# Changing a minibinder against FliW

The target is flagellar assembly factor FliW from Proteinivorax.

Target sequence: MEAAQKIREQTIINFPKGLLGFEHLKEYIILEEPGSEGIFYWLQSCQESTVEFLVTRPQLFVNYKVNVELEQLEDIGVTKPDQVETLSIVNLPQDITKATVNLRAPVIINHQTLQGKQLVLNDEKLSIKYPLYKKELK

Starting binder: DKRAFMIFKLLIYVLFGIDADDFIKSGSRIVKKDDVEIILKHLKSNGIELDIESIDEDNIIIEFELDDDTYVFLYKNLGDGIVRLTLKEVN

A model of the two together, with the target as the first chain:
């Protein structure tokens, strides 16, 4: 696990354009799920505490290769790739064997500027509802 | 507490490839020792007290309460970072 890519727990992240469907909510705190060893985090709105998202690092589960140009991330202050942490939102229904992760719309966080954005990728091969039911942690 | 139970089941599923209810019914599963340690750390980090009894150098019983039910891991160290693990619900 690379220390430079680890998001500091309890950090406030500013999302200037919010998240999809929650664009009015701009400030989130990121919290590691206790004891999950960096597998799961909660992205919790500072403005509406009932709004929270379970997120994970998709590269832990899949060979996640995305083509994101640095120009697409200039609005959150990215100048180097090592400033970036990529998270995917987990949809967790009551039947956890049907859990999915959105690989097409990752949440990108610049851990240096503490700004983030949700970026919708143009690659239609990336699933919005990728099954989260098997992993090999790398 | 309800969140801890949900995440416990999710961790079982993503780490061992089996949902917790099926795991209870299926007997034992060969898993990585490090993955078991993640599960145990999650439980402890959420304030769940682990009652650990060593039967011998390789066999451990781990009992805990989660969401008002009692669960037991039967843990057998097989060496080389590999564990035979059974999950039981005690009624």
């Amino acid at each position: 696990m690379e220390a430079a890519q680890k998001i500091r727990e309890q950090t406030i992240i500013n999302f200037p354009k919010g998240l999809l469907g929650f664009e009015h909510l701009k400030e989130y705190i990121i919290l590691e799920e206790p004891g999950s060893e960096g597998i799961f985090y909660w992205l919790q709105s500072c403005q509406e505490s009932t709004v929270e998202f379970l997120v994970t690092r998709p590269q832990l589960f899949v060979n996640y290769k995305v083509n994101v140009e640095l120009e697409q991330l200039e609005d959150i202050g990215v100048t180097k790739p090592d400033q970036v942490e990529t998270l995917s939102i987990v949809n967790l229904p009551q039947d956890i064997t049907k859990a999915t992760v959105n690989l097409r719309a990752p949440v990108i966080i610049n851990h240096q500027t503490l700004q983030g954005k949700q970026l919708v990728l143009n690659d239609e091969k990336l699933s919005i509802k990728y099954p989260l039911y098997k992993k090999e942690l790398k | 507490d309800k969140r801890a139970f949900m995440i416990f089941k999710l961790l079982i599923y993503v780490l061992f490839g089996i949902d917790a209810d099926d795991f209870i019914k299926s007997g034992s599963r060969i898993v990585k020792k490090d993955d078991v340690e993640i599960i145990l750390k999650h439980l402890k980090s959420n304030g769940i007290e682990l009652d650990i009894e060593s039967i011998d150098e390789d066999n451990i019983i781990i009992e805990f309460e989660l969401d008002d039910d009692t669960y037991v891991f039967l843990y057998k160290n097989l060496g080389d970072g590999i564990v035979r693990l059974t999950l039981k619900e005690v009624n």

All structures and shifts in binding described here are computed predictions, unconfirmed by measurement.

## 1. V14W/I38H

Problem: What is the expected binding outcome of V14W/I38H in the starting binder?

Solution: Probably diminished binding, so the start remains the incumbent. Binder V14, in helix 1, touches target F40 and F61, while I38, in helix 3, meets target E37 and I39. The variant cannot be placed reliably, and neither new ring can be blamed alone.

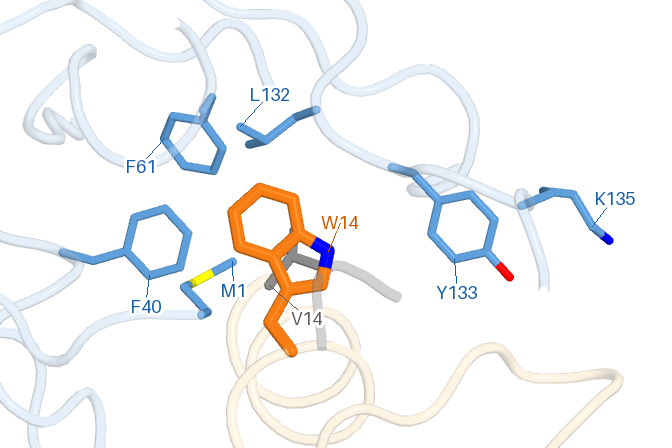
V14W near target F40 and F61, with the old side chain gray, the new orange and target residues blue. Throughout, dashed lines are the polar contacts of just the one model drawn; the discussion ignores those that don't recur across predictions.

## 2. Y13F

Problem: Does Y13F weaken or strengthen the binder's grip?

Solution: Neither; the predicted grip is essentially unchanged, and the incumbent stays. Both rings at this helix 1 position contact target I96, T97 and Y133. Phenylalanine loses the hydrogen bond to target T97's backbone, suggesting that bond contributes little.

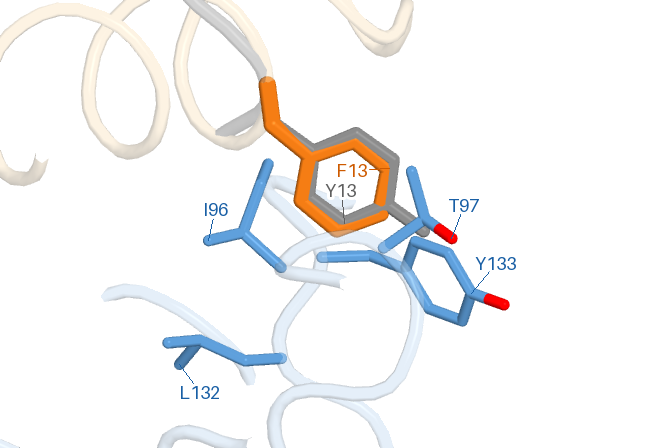
Y13F beside target I96, T97 and Y133.

## 3. R3E/L10V/I38T

Problem: What's the likely effect of R3E/L10V/I38T?

Solution: Likely a loss in binding. In helix 1, R3 rests against target W42 and forms a salt bridge with target E52, while L10 meets target F40 and L92. No dependable pose emerges, but charge repulsion and reduced hydrophobic contact are both plausible.

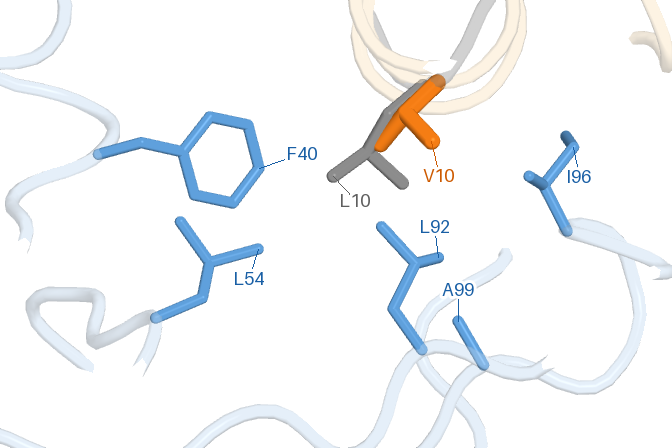
L10V overlaid on the incumbent's pose, near target F40 and L92.

## 4. D19F

Problem: What outcome is expected from D19F?

Solution: Probably diminished binding. The binder's loop residue D19 touches target T97, and phenylalanine leaves the placement uncertain. A small polar residue may suit this loop, though the contact alone doesn't explain the loss.

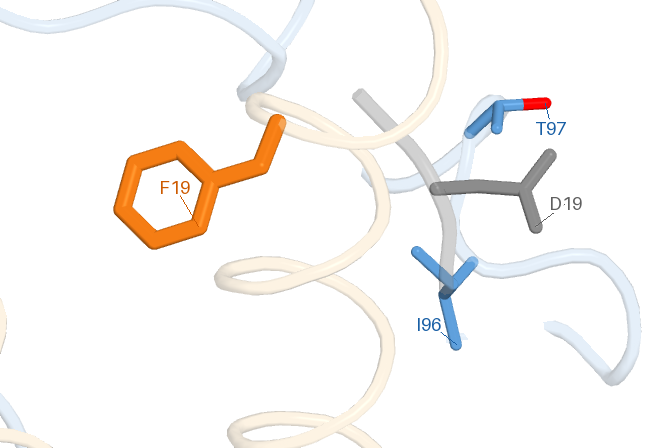
D19F overlaid on the incumbent's pose, near target I96 and T97.

## 5. R3G/Y13R/V14L

Problem: Does R3G/Y13R/V14L loosen or tighten the grip?

Solution: It is predicted to loosen it. Glycine cannot bridge to target E52 and may destabilize helix 1, while arginine replaces the ring beside target I96. Without a trustworthy pose, these explanations and the role of V14L remain open.

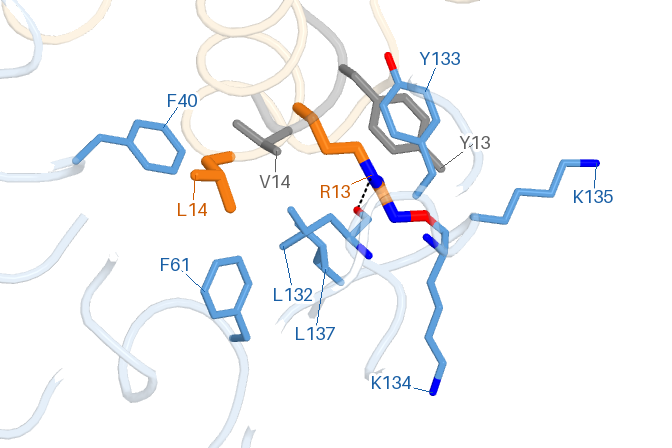
Y13R/V14L near target F40, F61 and Y133.

## 6. R3W/L10V/V14L

Problem: What is R3W/L10V/V14L likely to do?

Solution: Likely reduce binding. Tryptophan cannot supply the charge that pairs with target E52, and the other changes reshape the surface facing target F40. Their new contacts are uncertain.

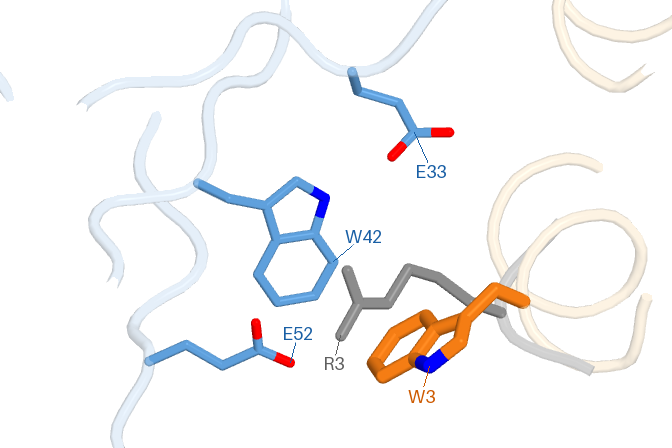
R3W overlaid on the incumbent's pose, near target W42 and E52.

## 7. V14Y

Problem: What is the expected binding outcome of V14Y?

Solution: Probably improved binding, and this variant becomes the incumbent. Tyrosine gives up target F40, keeps F61, and reaches target I39, L60, Y133 and K134. Its backbone hydrogen-bonds to that of K134, and binder L10 gains contact with target I96. The ring appears to cover a largely hydrophobic patch beyond valine's reach. The earlier tryptophan may have fitted differently or been undermined by I38H.

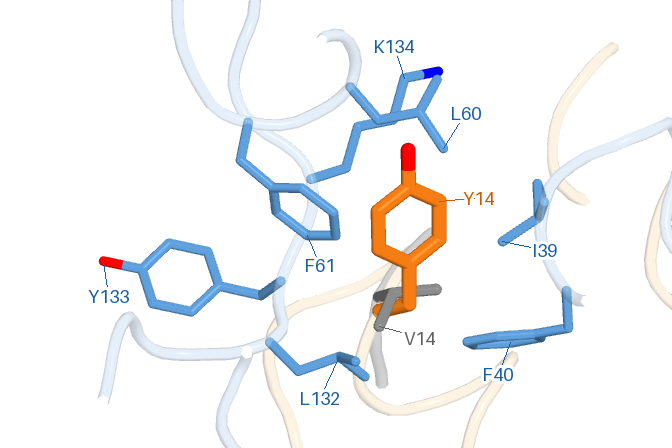
V14Y among target I39, L60, F61, Y133 and K134.

## 8. L10I/I38R

Problem: Does L10I/I38R weaken or strengthen the grip?

Solution: It greatly weakens the predicted grip. Binder L10 nestles against target F40, L92 and I96, where isoleucine's branching may fit poorly. Arginine brings charge near target E37 but also beside hydrophobic I39. No reliable structure distinguishes these effects.

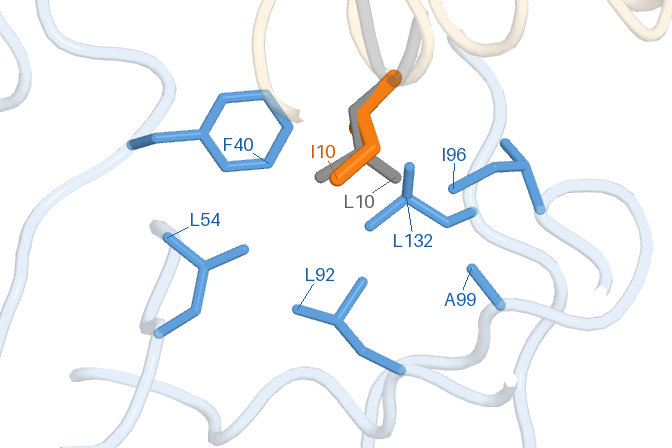
L10I overlaid on the incumbent's pose, near target F40, L92 and I96.

## 9. L11V/L15E

Problem: What's the likely effect of L11V/L15E?

Solution: Likely a large loss in binding. In helix 1, L11 lies against target F40, and L15 grazes target K134. Valine may fall short of F40, and any attraction between glutamate and K134 seems insufficient. The pose is unresolved.

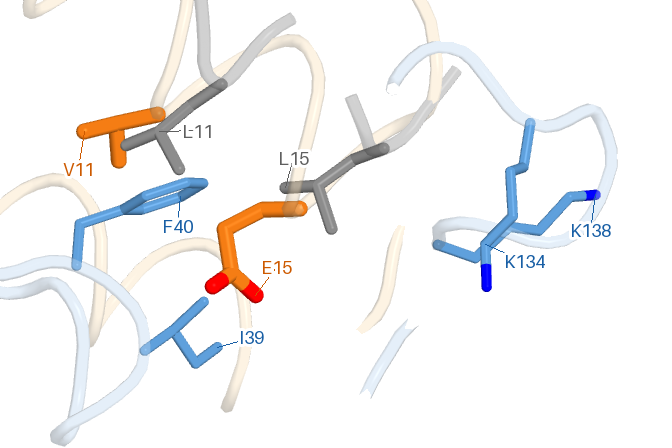
L11V/L15E near target F40 and K134.

## 10. Y13R

Problem: What outcome is expected from Y13R?

Solution: Probably much diminished binding. The incumbent's Y13 contacts target I96, T97 and L132, whereas arginine yields no convincing complex. Since phenylalanine was tolerated, this site seems to prefer an uncharged aromatic ring.

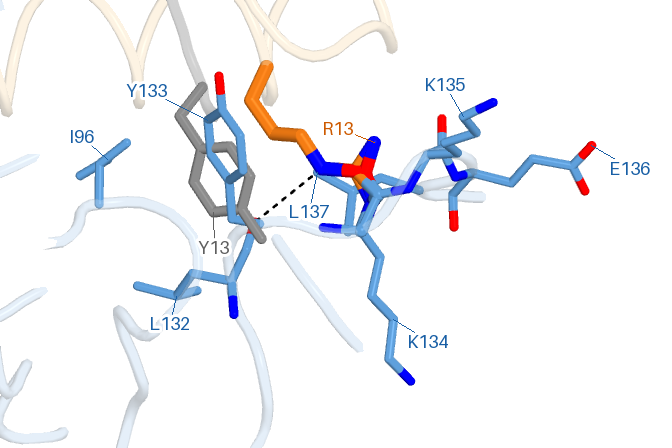
Y13R near target I96, L132 and Y133.

## 11. R3I/Y13D/D19T

Problem: Does R3I/Y13D/D19T loosen or tighten the grip?

Solution: It loosens the modelled grip sharply. Isoleucine cannot pair with target E52, aspartate puts charge where a ring met target I96 and L132, and threonine alters the loop beside target T97. Any could contribute to the uncertain placement.

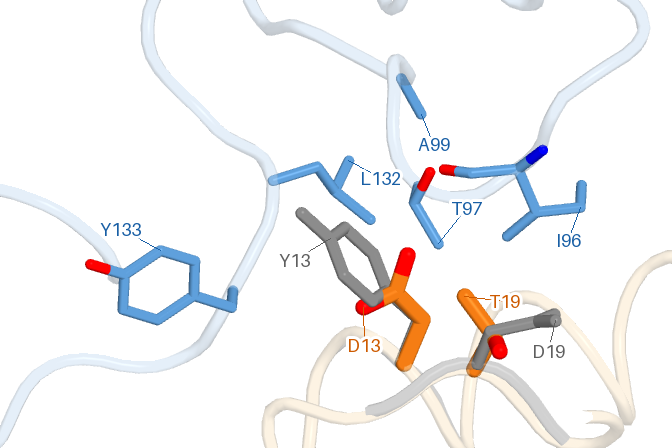
Y13D/D19T overlaid on the incumbent's pose, near target I96, T97 and L132.

## 12. I7N/D35Y/I38Y

Problem: What is I7N/D35Y/I38Y likely to do?

Solution: Likely cut binding severely. Helix 1's I7 touches target E33 and L54, and helix 3's D35 forms a salt bridge with target K134. Lost hydrophobic contact, lost charge or extra bulk at position 38 could matter, but the new arrangement is unclear.

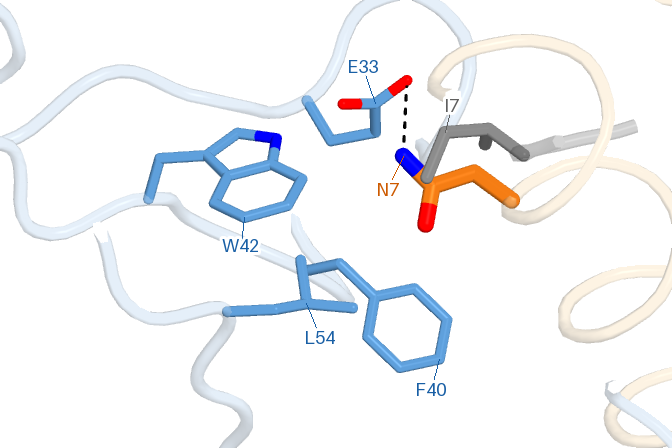
I7N near target E33, F40 and L54.

## 13. A4T/R84E

Problem: What is the expected binding outcome of A4T/R84E?

Solution: Probably improved binding, and both changes join V14Y in the incumbent. Neither position 4 in helix 1 nor position 84 in strand 5 touches the target consistently, before or after. The contacts don't explain this gain.

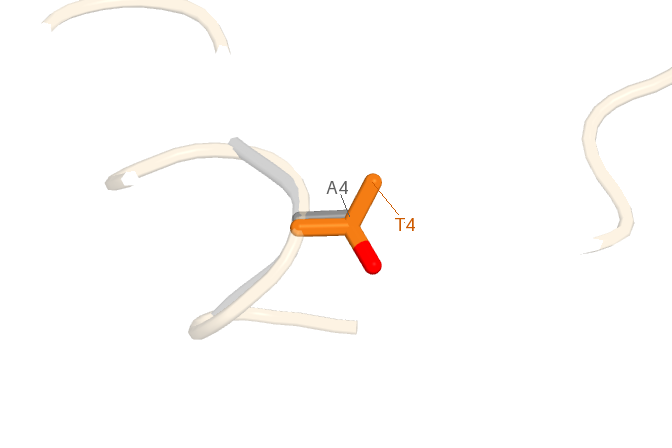
A4T, with no target residue close enough to draw.

## 14. L10Q/D19T

Problem: Does L10Q/D19T weaken or strengthen the grip?

Solution: It is predicted to weaken it greatly. Glutamine would put a polar amide among target F40, L92 and I96, plausibly a costly burial. However, the loop beside target T97 also changes, and the pose is doubtful.

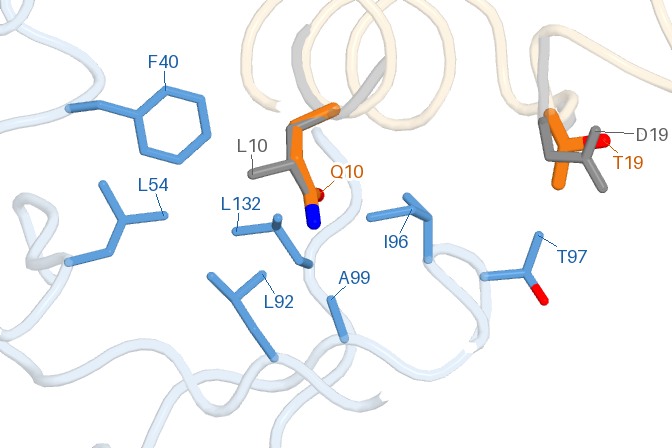
L10Q/D19T overlaid on the incumbent's pose, near target F40, L92 and T97.

## 15. R3M/K41N/N46Y

Problem: What's the likely effect of R3M/K41N/N46Y?

Solution: Likely a large loss in binding. Binder R3 and helix 3's K41 form salt bridges with target E52 and E37, respectively, and binder N46 hydrogen-bonds to target P34's backbone. Neutral replacements cannot keep those bridges, perhaps explaining why no clear pose emerges.

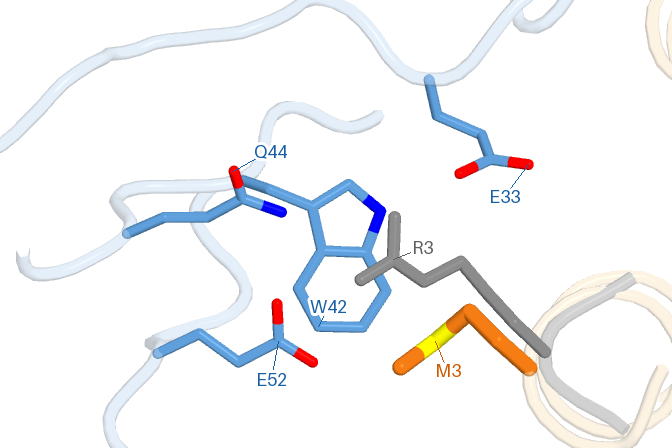
R3M overlaid on the incumbent's pose, near target W42 and E52.

## 16. R3Q/M6F/K9Y

Problem: What outcome is expected from R3Q/M6F/K9Y?

Solution: Probably much diminished binding. In helix 1, M6 fits against target W42 and L92, while K9 brushes target I96. Rigid rings may fit poorly there, and glutamine forfeits the salt bridge to target E52. The modelled complex is too uncertain to decide.

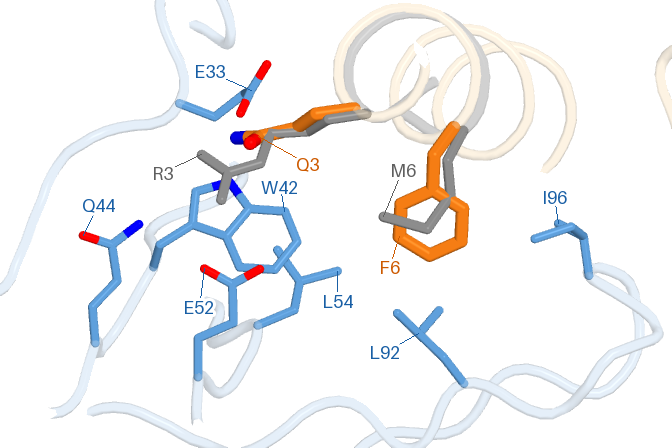
R3Q/M6F overlaid on the incumbent's pose, near target W42, E52 and L92.

## 17. K32E/H42Y

Problem: Does K32E/H42Y loosen or tighten the grip?

Solution: The computed grip is far looser. Helix 3's H42 touches and hydrogen-bonds to target E33, whereas strand 1's K32 has no lasting target contact. Tyrosine may disrupt that bond, but the pose is unreliable and the charge reversal could also matter.

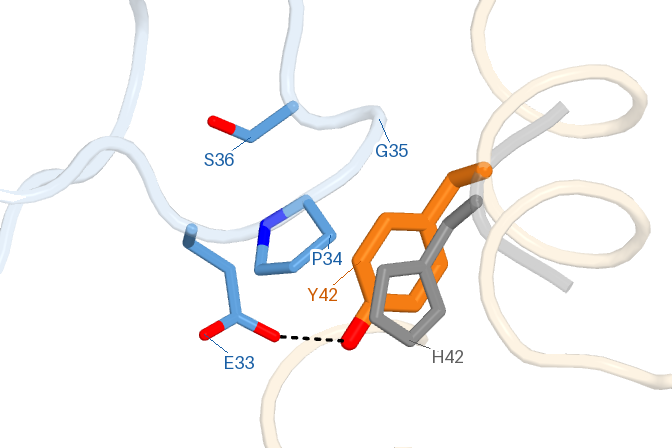
H42Y near target E33, P34 and G35.

## 18. K9L/D67E/V90I

Problem: What's the likely effect of K9L/D67E/V90I?

Solution: Likely a gain in binding, and all three changes are kept. Leucine settles against target I96, which lysine only skimmed. Binder I7 also gains target F40, and binder L11 gains target I39. Positions 67, in a loop, and 90, in strand 5, still lack steady contacts. Better hydrophobic packing is plausible, although no variant isolates K9L.

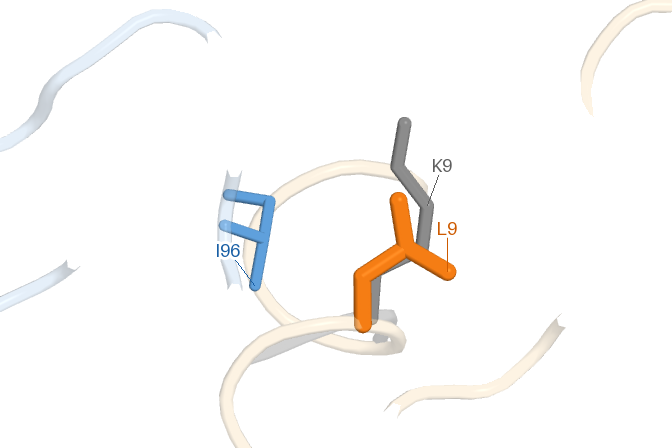
K9L beside target I96.

## What FliW wants from a binder

The best design carries A4T/K9L/V14Y/D67E/R84E/V90I. It has a confidently modelled interface and is predicted to bind far better than the start.

Final sequence: DKRTFMIFLLLIYYLFGIDADDFIKSGSRIVKKDDVEIILKHLKSNGIELDIESIDEDNIIIEFELEDDTYVFLYKNLGDGIVELTLKEIN

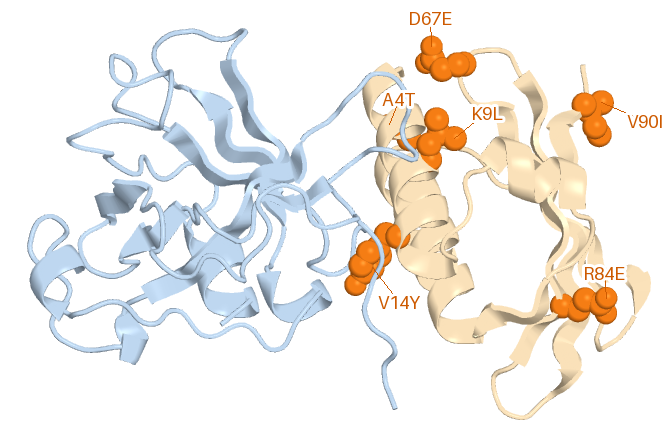
The final complex, with the target pale blue, the binder pale orange and changed side chains as orange spheres.

The predictions favor a hydrophobic face on helix 1, with M6, I7, L9, L10 and L11 covering the region around target F40, L92 and I96. They favor tyrosine at binder position 14, reaching target L60, F61 and Y133, and an aromatic ring at 13, which in the final model contacts only target L132.

Around this core, the favored design pairs binder R3, D35 and K41 with target E52, K134 and E37, respectively, and keeps hydrogen bonds from binder H42 and N46.

The predictions argue directly against Y13R and D19F. Evidence from combined changes also discourages removing R3's charge, replacing I38, or making I7, L10 and L11 smaller or polar.